# Antibody variants against a YdhG-like domain-containing protein

Target, a YdhG-like domain-containing protein: MKQLDDFYLKQEEPVKGVFLALKDIILKQDHNITHVLKYGMPFFCYKGKMFCYLWIHKKLKQPYIGIVEGKHFDEPFLIQEARSRMKIMMLNAGKDLPLEQIESILQKALNLYRSGIIKV

Starting antibody Fv: VH: EVQLVQSGAEVKKPGESLKISCKGSGYDFTGYFIGWVRQMPGKGLEWMGDIFPDNSFITYSEKFKVQVTISADKSISTAYLQWSSLKASDTAMYYCARLEDNPDAYMNIPYEYWGQGTLVTVSS VL: DIVMTQTPLSLSVTPGQPASISCRSSQSLLDDLGDNLLHWYLQKPGQSPQLLIYKASNRASGVPDRFSGSGSGTDFTLKISRVEAEDVGVYYCSQTYEQPITFGQGTKVEIK

The predicted pose of the binder on its target:
């Protein structure tokens, strides 16, 4: 808990505000979501199983949402790069968050776990 | 070529401060974790903590949390390990190392690139 | 903390003969994605550690194929099919499943 708070507090604006907003958005998607620090990164779990995380793209220097089971999704806004399983949704800290798009992909990802496609 | 070059050996007395360095080159320094590993004379390896230089997010081993400070200056591609008051029991070899894998991938490959080590000797 | 236990702690090998080192963890290192977060290092005399095997069975770049890793969950093995003089040193297993990152005690390999 304290290390998670420290992660958010150490971020520079405008990325700090984006990460704080995303945390709240993700936690609101389901009451079974928990928030943990894993591998030095802020992860979100559904009933103990990791499903998404937040990070900064090292080249673009912009925030993104990582979808752990991203290989199940072919939406053009999900970027794979060198990943084998995960995909990322890039965000722009200088613009309003695309809330409907964010919530749509989060619910689709959670449904993999709810339906048992990804066993919890 | 990825290189981690550490500052030279140190001979210190108990109670003195010390800051040792690890300079990364041949890659984007800010995009990878740098960890610190202690090896006491004749002993094995102990993880002390790591830092992500881009945002200065630091994680410490509980054993070392109050004994050392980890920091980085990304403008000169350098990570640091620092003691405010050395003890004789701090006598050890200290390594820095870089995580090979991209944190984006959540596919942590462990430390592939290691610095040459900094021998710290603390004697009264 | 995850405890990593290596056996044996010391091993003398005739050149050209095989060697095997065991590593056991106090809890499973198998992550949600199906990877075993167990790695092997060699520290040659007077040198920094060098990565040999990552995620239980993947050889690091430039590592000869006489080195192989196997195992899953809590039990892992490093094998050297034919030990050479340059393979002497201390071998460590390590886990990155959770922090703190921990290492085994080391296995010293010597040529006899």

H: and L: mark the antibody's heavy and light chains, and unprefixed residues belong to the target. Numbering is sequential along each chain.

At the starting site, the heavy chain's binding loops (CDRs) covered a largely nonpolar surface of Phe7, Leu37, Tyr39, Gly40, Met41 and Trp55, and made polar contacts with Lys58 and Lys61. CDR-L1 met Tyr39, Lys49, Met50 and Arg85. Every structure and binding outcome here was computed rather than measured.

## Trial 1: H:Thr30Phe and L:Asp31Glu

H:Thr30Phe with L:Asp31Glu was expected to give a weaker binder than the start, which remained the working design. In CDR-H1, phenylalanine removed the hydroxyl that could hydrogen-bond to Lys61; in CDR-L1, glutamate lengthened a side chain grazing Tyr39. No reliable pose emerged, and either edit could have been responsible.

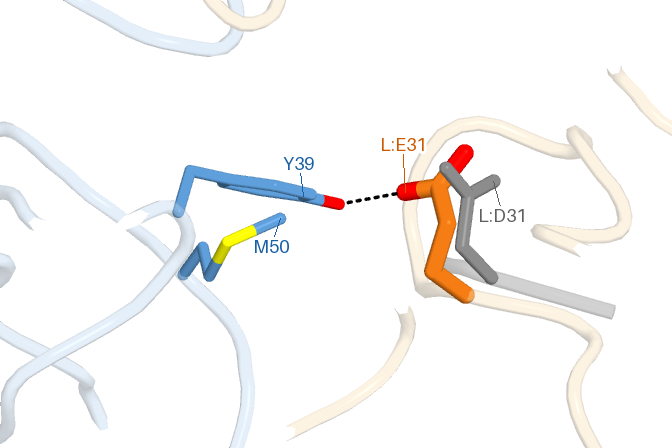
L:Asp31Glu near Tyr39 and Met50, with the old side chain gray, the new orange and target residues blue. Each close-up shows one of several predicted models, with close polar atoms joined by dashes; the description keeps to bonds found in a majority of the models.

## Trial 2: L:Asp32Ser

L:Asp32Ser was expected to make a far weaker binder. This CDR-L1 aspartate had rested against Lys49 and Met50, hydrogen-bonding to the Met50 backbone. Serine may have been too short to substitute, although its pose was uncertain.

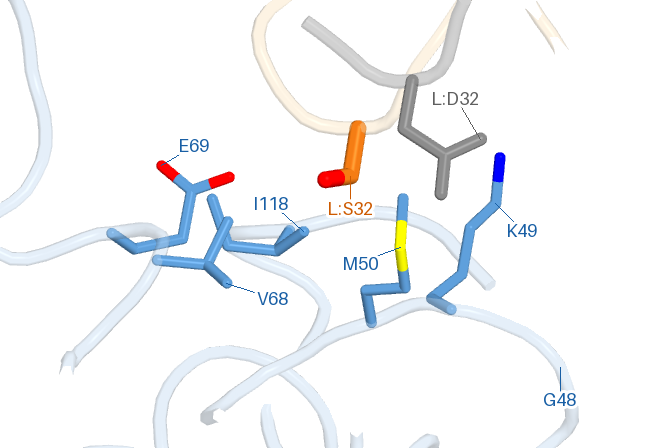
L:Asp32Ser beside Lys49 and Met50.

## Trial 3: H:Phe57Tyr

A weaker binder was expected from H:Phe57Tyr. The CDR-H2 phenylalanine had nestled against Phe7, Leu37 and Gly40, where burying a hydroxyl could be costly. The variant could not be placed reliably.

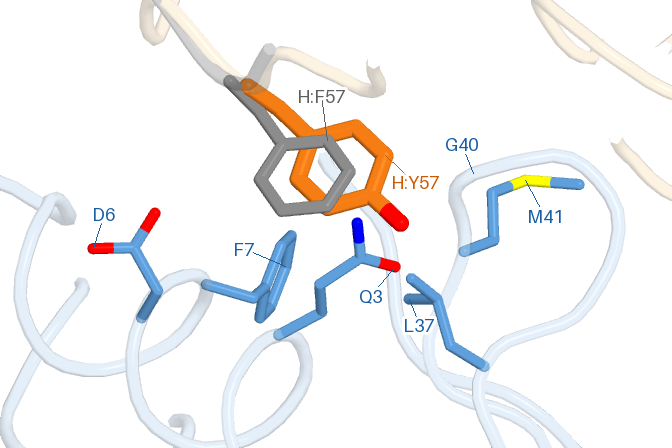
H:Phe57Tyr laid onto the earlier pose, near Phe7, Leu37 and Gly40.

## Trial 4: H:Asp54Tyr

With H:Asp54Tyr, the antibody was expected to be a stronger binder and became the working design. This CDR-H2 position traded a salt bridge to Lys61 for packing against Ile56 and Lys61. Lysine has a long hydrocarbon stem, and covering it along with Ile56 plausibly outweighed the charge pair.

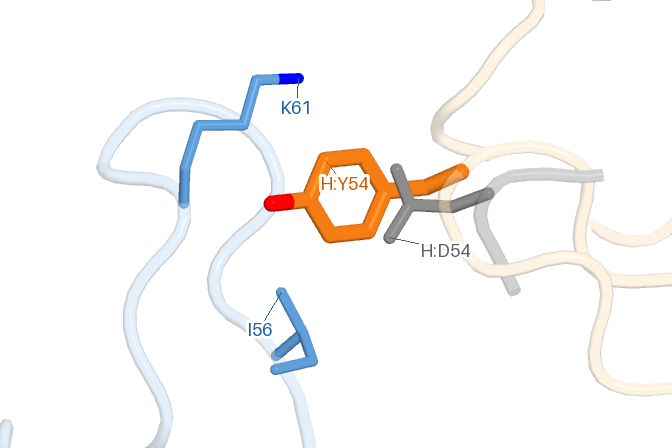
H:Asp54Tyr beside Ile56 and Lys61.

## Trial 5: H:Phe57Tyr

On the new background, H:Phe57Tyr was again expected to yield a weaker binder. Phenylalanine had contacted Phe7, Leu37 and Trp55, whereas tyrosine settled against Gly40, which H:Phe33 released. The hydroxyl apparently drew the ring away from its hydrophobic partners.

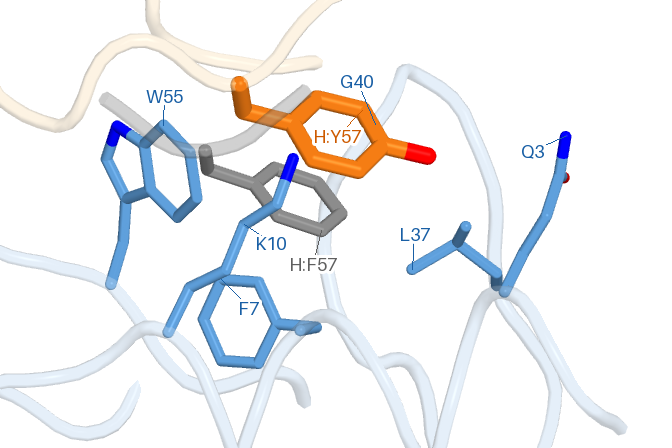
H:Phe57Tyr among Phe7, Leu37, Gly40 and Trp55.

## Trial 6: L:Asp32Trp

The L:Asp32Trp variant was expected to be a far weaker binder. It had no dependable pose. With both small serine and bulky tryptophan disfavored, aspartate's fit against Lys49 and its hydrogen bond to the Met50 backbone seemed hard to replace.

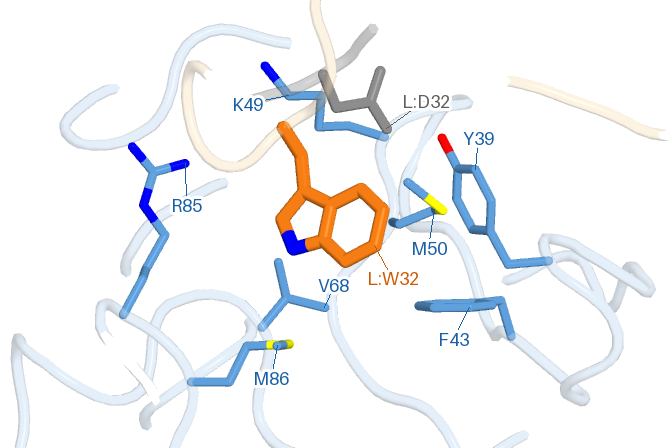
L:Asp32Trp near Lys49, Met50 and Val68.

## Trial 7: H:Asp104Arg and L:Leu33Glu

Together, H:Asp104Arg and L:Leu33Glu were expected to produce a far weaker binder. The CDR-H3 aspartate had hydrogen-bonded to Ser84 and the Arg85 backbone, while the CDR-L1 leucine lay against Met50 and Arg85. Reversing a charge or charging a nonpolar contact could each have hurt, but no trustworthy pose was available.

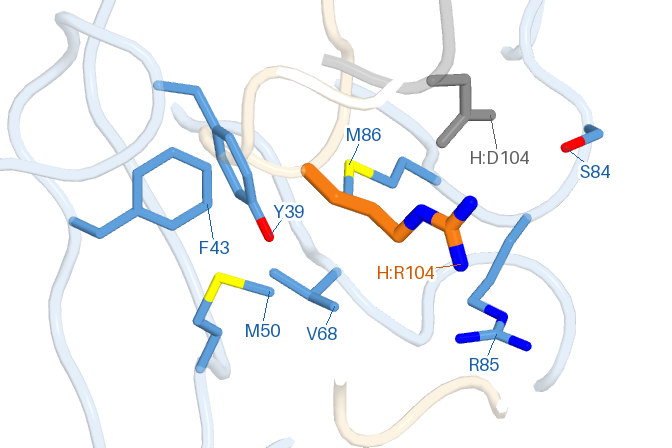
H:Asp104Arg laid onto the earlier pose, near Ser84, Arg85 and Met86.

## Trial 8: H:Phe52Arg, H:Tyr54Leu and L:Leu33Ile

A comparable binder was expected from H:Phe52Arg, H:Tyr54Leu and L:Leu33Ile, so none was kept. In CDR-H2, arginine preserved the Trp55 contact and added packing and a backbone hydrogen bond at Ile56, while leucine still covered Ile56 and Lys61. L:Ile33 retained Arg85 but lost Met50, and L:Asp31 lost its bond to Tyr39. Gains and losses may have cancelled.

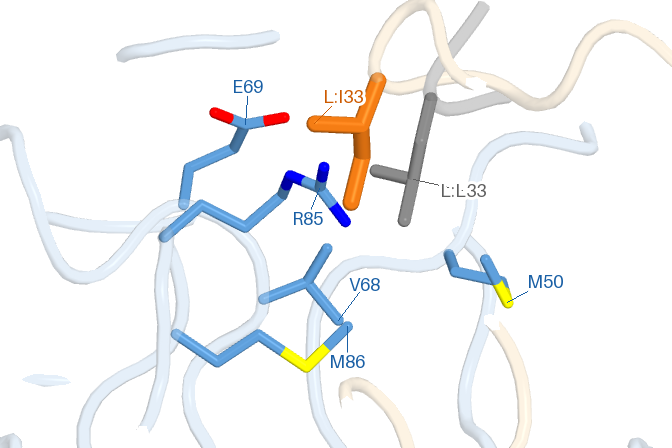
L:Leu33Ile near Met50 and Arg85.

## Trial 9: L:Leu33Trp

L:Leu33Trp left expected binding about the same and was not retained. The larger side chain added Val68 and Met86 to the Met50 and Arg85 contacts, but H:Pro103 lost Met41, Phe43 and Tyr53. Extra packing in one loop seemingly came at another's expense.

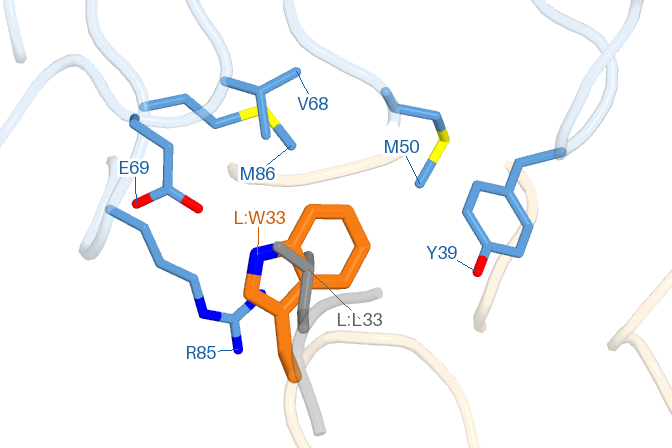
L:Leu33Trp among Met50, Val68, Arg85 and Met86.

## Trial 10: L:Gln99Arg

L:Gln99Arg, in CDR-L3, was expected to make a stronger binder and was carried forward. Glutamine had only brushed Gln3, Leu37 and Gly40, and arginine merely skimmed Tyr39 and Gly40. Elsewhere, H:Pro103 exchanged Tyr53 for Tyr39 and L:Leu33 gained Met86, but the contacts offered no clear explanation.

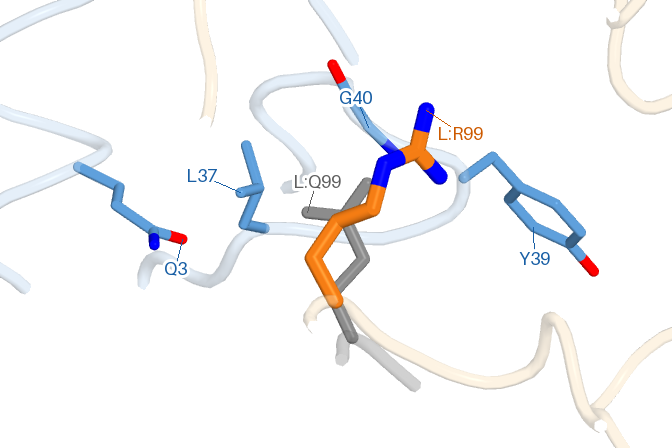
L:Gln99Arg near Gln3, Leu37, Tyr39 and Gly40.

## Trial 11: H:Phe33Trp, H:Ala105Leu and H:Tyr106Asp

A stronger binder was expected from H:Phe33Trp, H:Ala105Leu and H:Tyr106Asp, and all entered the working design. In CDR-H1, tryptophan kept Gly40 but lost Trp55. In CDR-H3, leucine reached Arg83 where alanine had lacked a steady partner, and aspartate replaced a glancing Ala82 contact with hydrogen bonds to Ser84 and its backbone. Closer engagement of this target loop probably helped, though no edit was isolated.

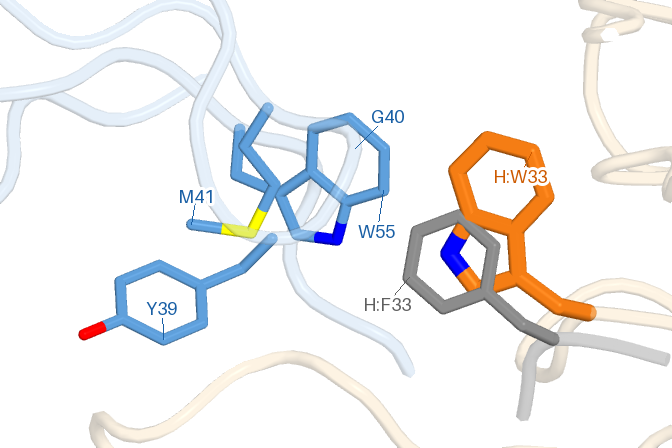
H:Phe33Trp beside Gly40 and Trp55.

## Trial 12: L:Asp31Ser

With L:Asp31Ser, a far weaker binder was expected. Aspartate had hydrogen-bonded to Tyr39, which the shorter, neutral serine hardly reached. H:Asn102 also lost Met41 and Tyr64, suggesting that the light-chain bond helped seat CDR-H3.

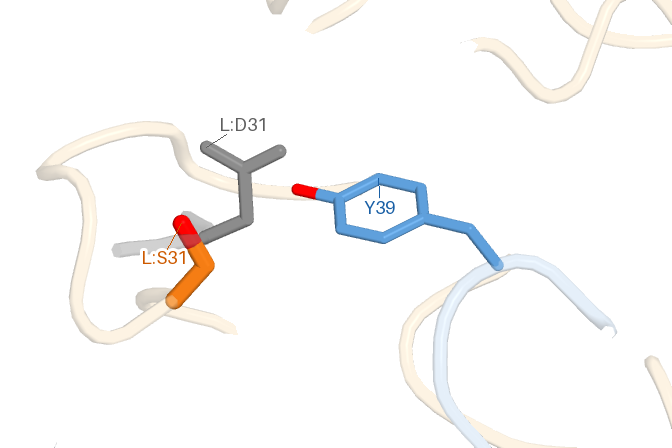
L:Asp31Ser beside Tyr39.

## Trial 13: H:Asp28Phe, H:Tyr54Arg and H:Leu105His

Combining H:Asp28Phe, H:Tyr54Arg and H:Leu105His was expected to give a far weaker binder. Lys61 lost its salt bridge to H:Asp28 in CDR-H1, its hydrogen bond to H:Thr30 and its packing with H:Tyr54. Arginine still met Ile56 but may have repelled Lys61, while histidine only grazed Ala82 and Arg83. Their effects could not be separated.

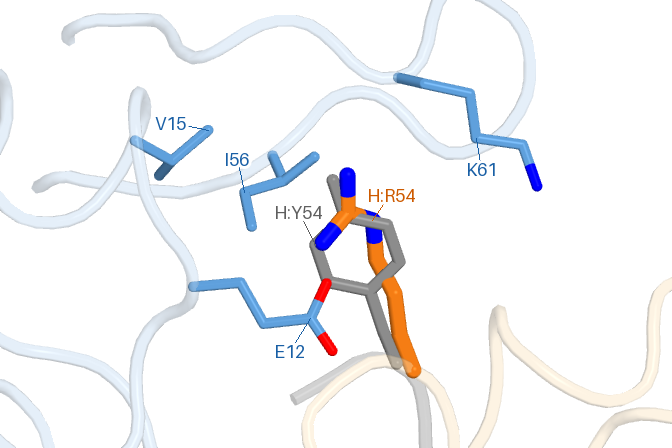
H:Tyr54Arg near Ile56 and Lys61.

## Trial 14: H:Tyr54Asp and H:Leu105Asp

The variant carrying H:Tyr54Asp and H:Leu105Asp was expected to be a far weaker binder. H:Asp54 scarcely reached Ile56 and did not recover its Lys61 salt bridge, while H:Asp105 let go of Arg83. Lost packing was a likely cause, and nearby opposite charges did not guarantee a pairing.

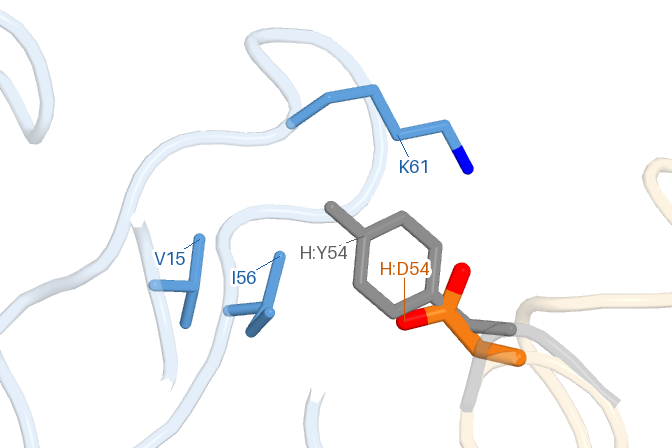
H:Tyr54Asp near Val15, Ile56 and Lys61.

## Trial 15: H:Pro103Ala and L:Asp31Arg

For H:Pro103Ala with L:Asp31Arg, the expectation was a weaker binder. Alanine gave up proline's contacts with Tyr39 and Met86 and may have loosened CDR-H3. Arginine leaned against Tyr39 without aspartate's hydrogen bond. Either loss could have mattered.

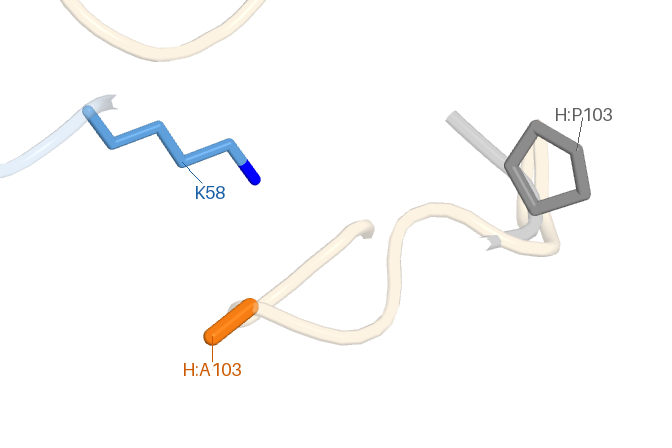
H:Pro103Ala with Lys58, the old binder laid onto the new pose.

## Trial 16: H:Phe52Tyr and H:Asp101Leu

H:Phe52Tyr and H:Asp101Leu were expected to give a stronger binder, and both were kept. Their partners remained Trp55 and Tyr39, respectively, though leucine in CDR-H3 may have suited the Tyr39 ring better than a carboxylate. H:Thr59 and the H:Ile58 backbone also gained hydrogen bonds to Gln3. Neither edit could be credited alone.

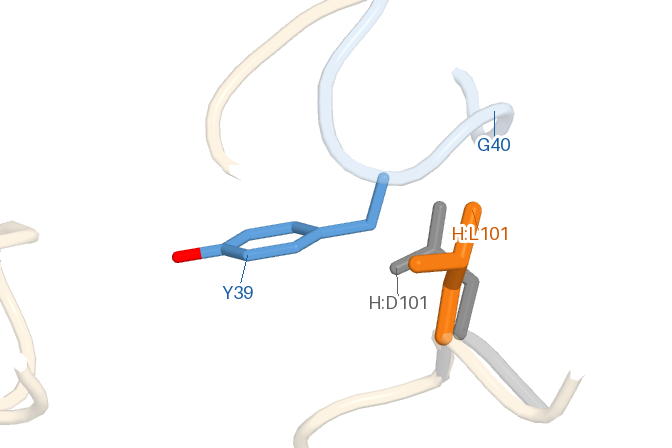
H:Asp101Leu beside Tyr39 and Gly40.

## The final design

The best design came from trial 16 and was expected to be a far stronger binder than the start. It carried H:Phe33Trp, H:Phe52Tyr, H:Asp54Tyr, H:Asp101Leu, H:Ala105Leu, H:Tyr106Asp and L:Gln99Arg, and its interface was predicted with confidence.

Final sequence: VH: EVQLVQSGAEVKKPGESLKISCKGSGYDFTGYWIGWVRQMPGKGLEWMGDIYPYNSFITYSEKFKVQVTISADKSISTAYLQWSSLKASDTAMYYCARLELNPDLDMNIPYEYWGQGTLVTVSS VL: DIVMTQTPLSLSVTPGQPASISCRSSQSLLDDLGDNLLHWYLQKPGQSPQLLIYKASNRASGVPDRFSGSGSGTDFTLKISRVEAEDVGVYYCSQTYERPITFGQGTKVEIK

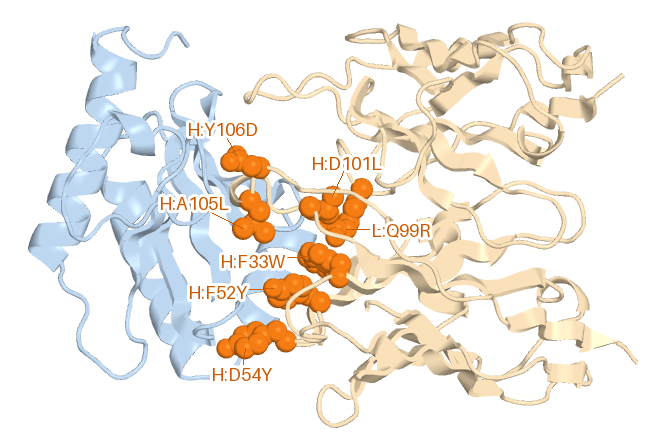
The final complex, with the target pale blue, the binder pale orange and side chains differing from the start as orange spheres.

## What this target wants from a binder

Single edits gave the clearest guidance. The predictions favored aspartates as hydrogen-bond acceptors in CDR-L1, with L:Asp31 facing Tyr39 and L:Asp32 facing the Met50 backbone. In CDR-H2 they favored packing, with H:Phe57 against Phe7 and Leu37, and H:Tyr54 across Ile56 and Lys61. L:Arg99 was preferred for unclear reasons, and tryptophan could replace L:Leu33 without evident benefit.

Grouped edits more tentatively supported nonpolar H:Leu101 and H:Pro103 around Tyr39, with acidic H:Asp28 at Lys61, H:Asp104 at Tyr53, Tyr64 and Arg83, and H:Asp106 at Ser84. They also leaned toward H:Leu105, although its Arg83 contact was absent from the final interface.

The predictions argued against replacing L:Asp31 or L:Asp32, adding a hydroxyl to H:Phe57, or exchanging H:Tyr54 for a charged side chain.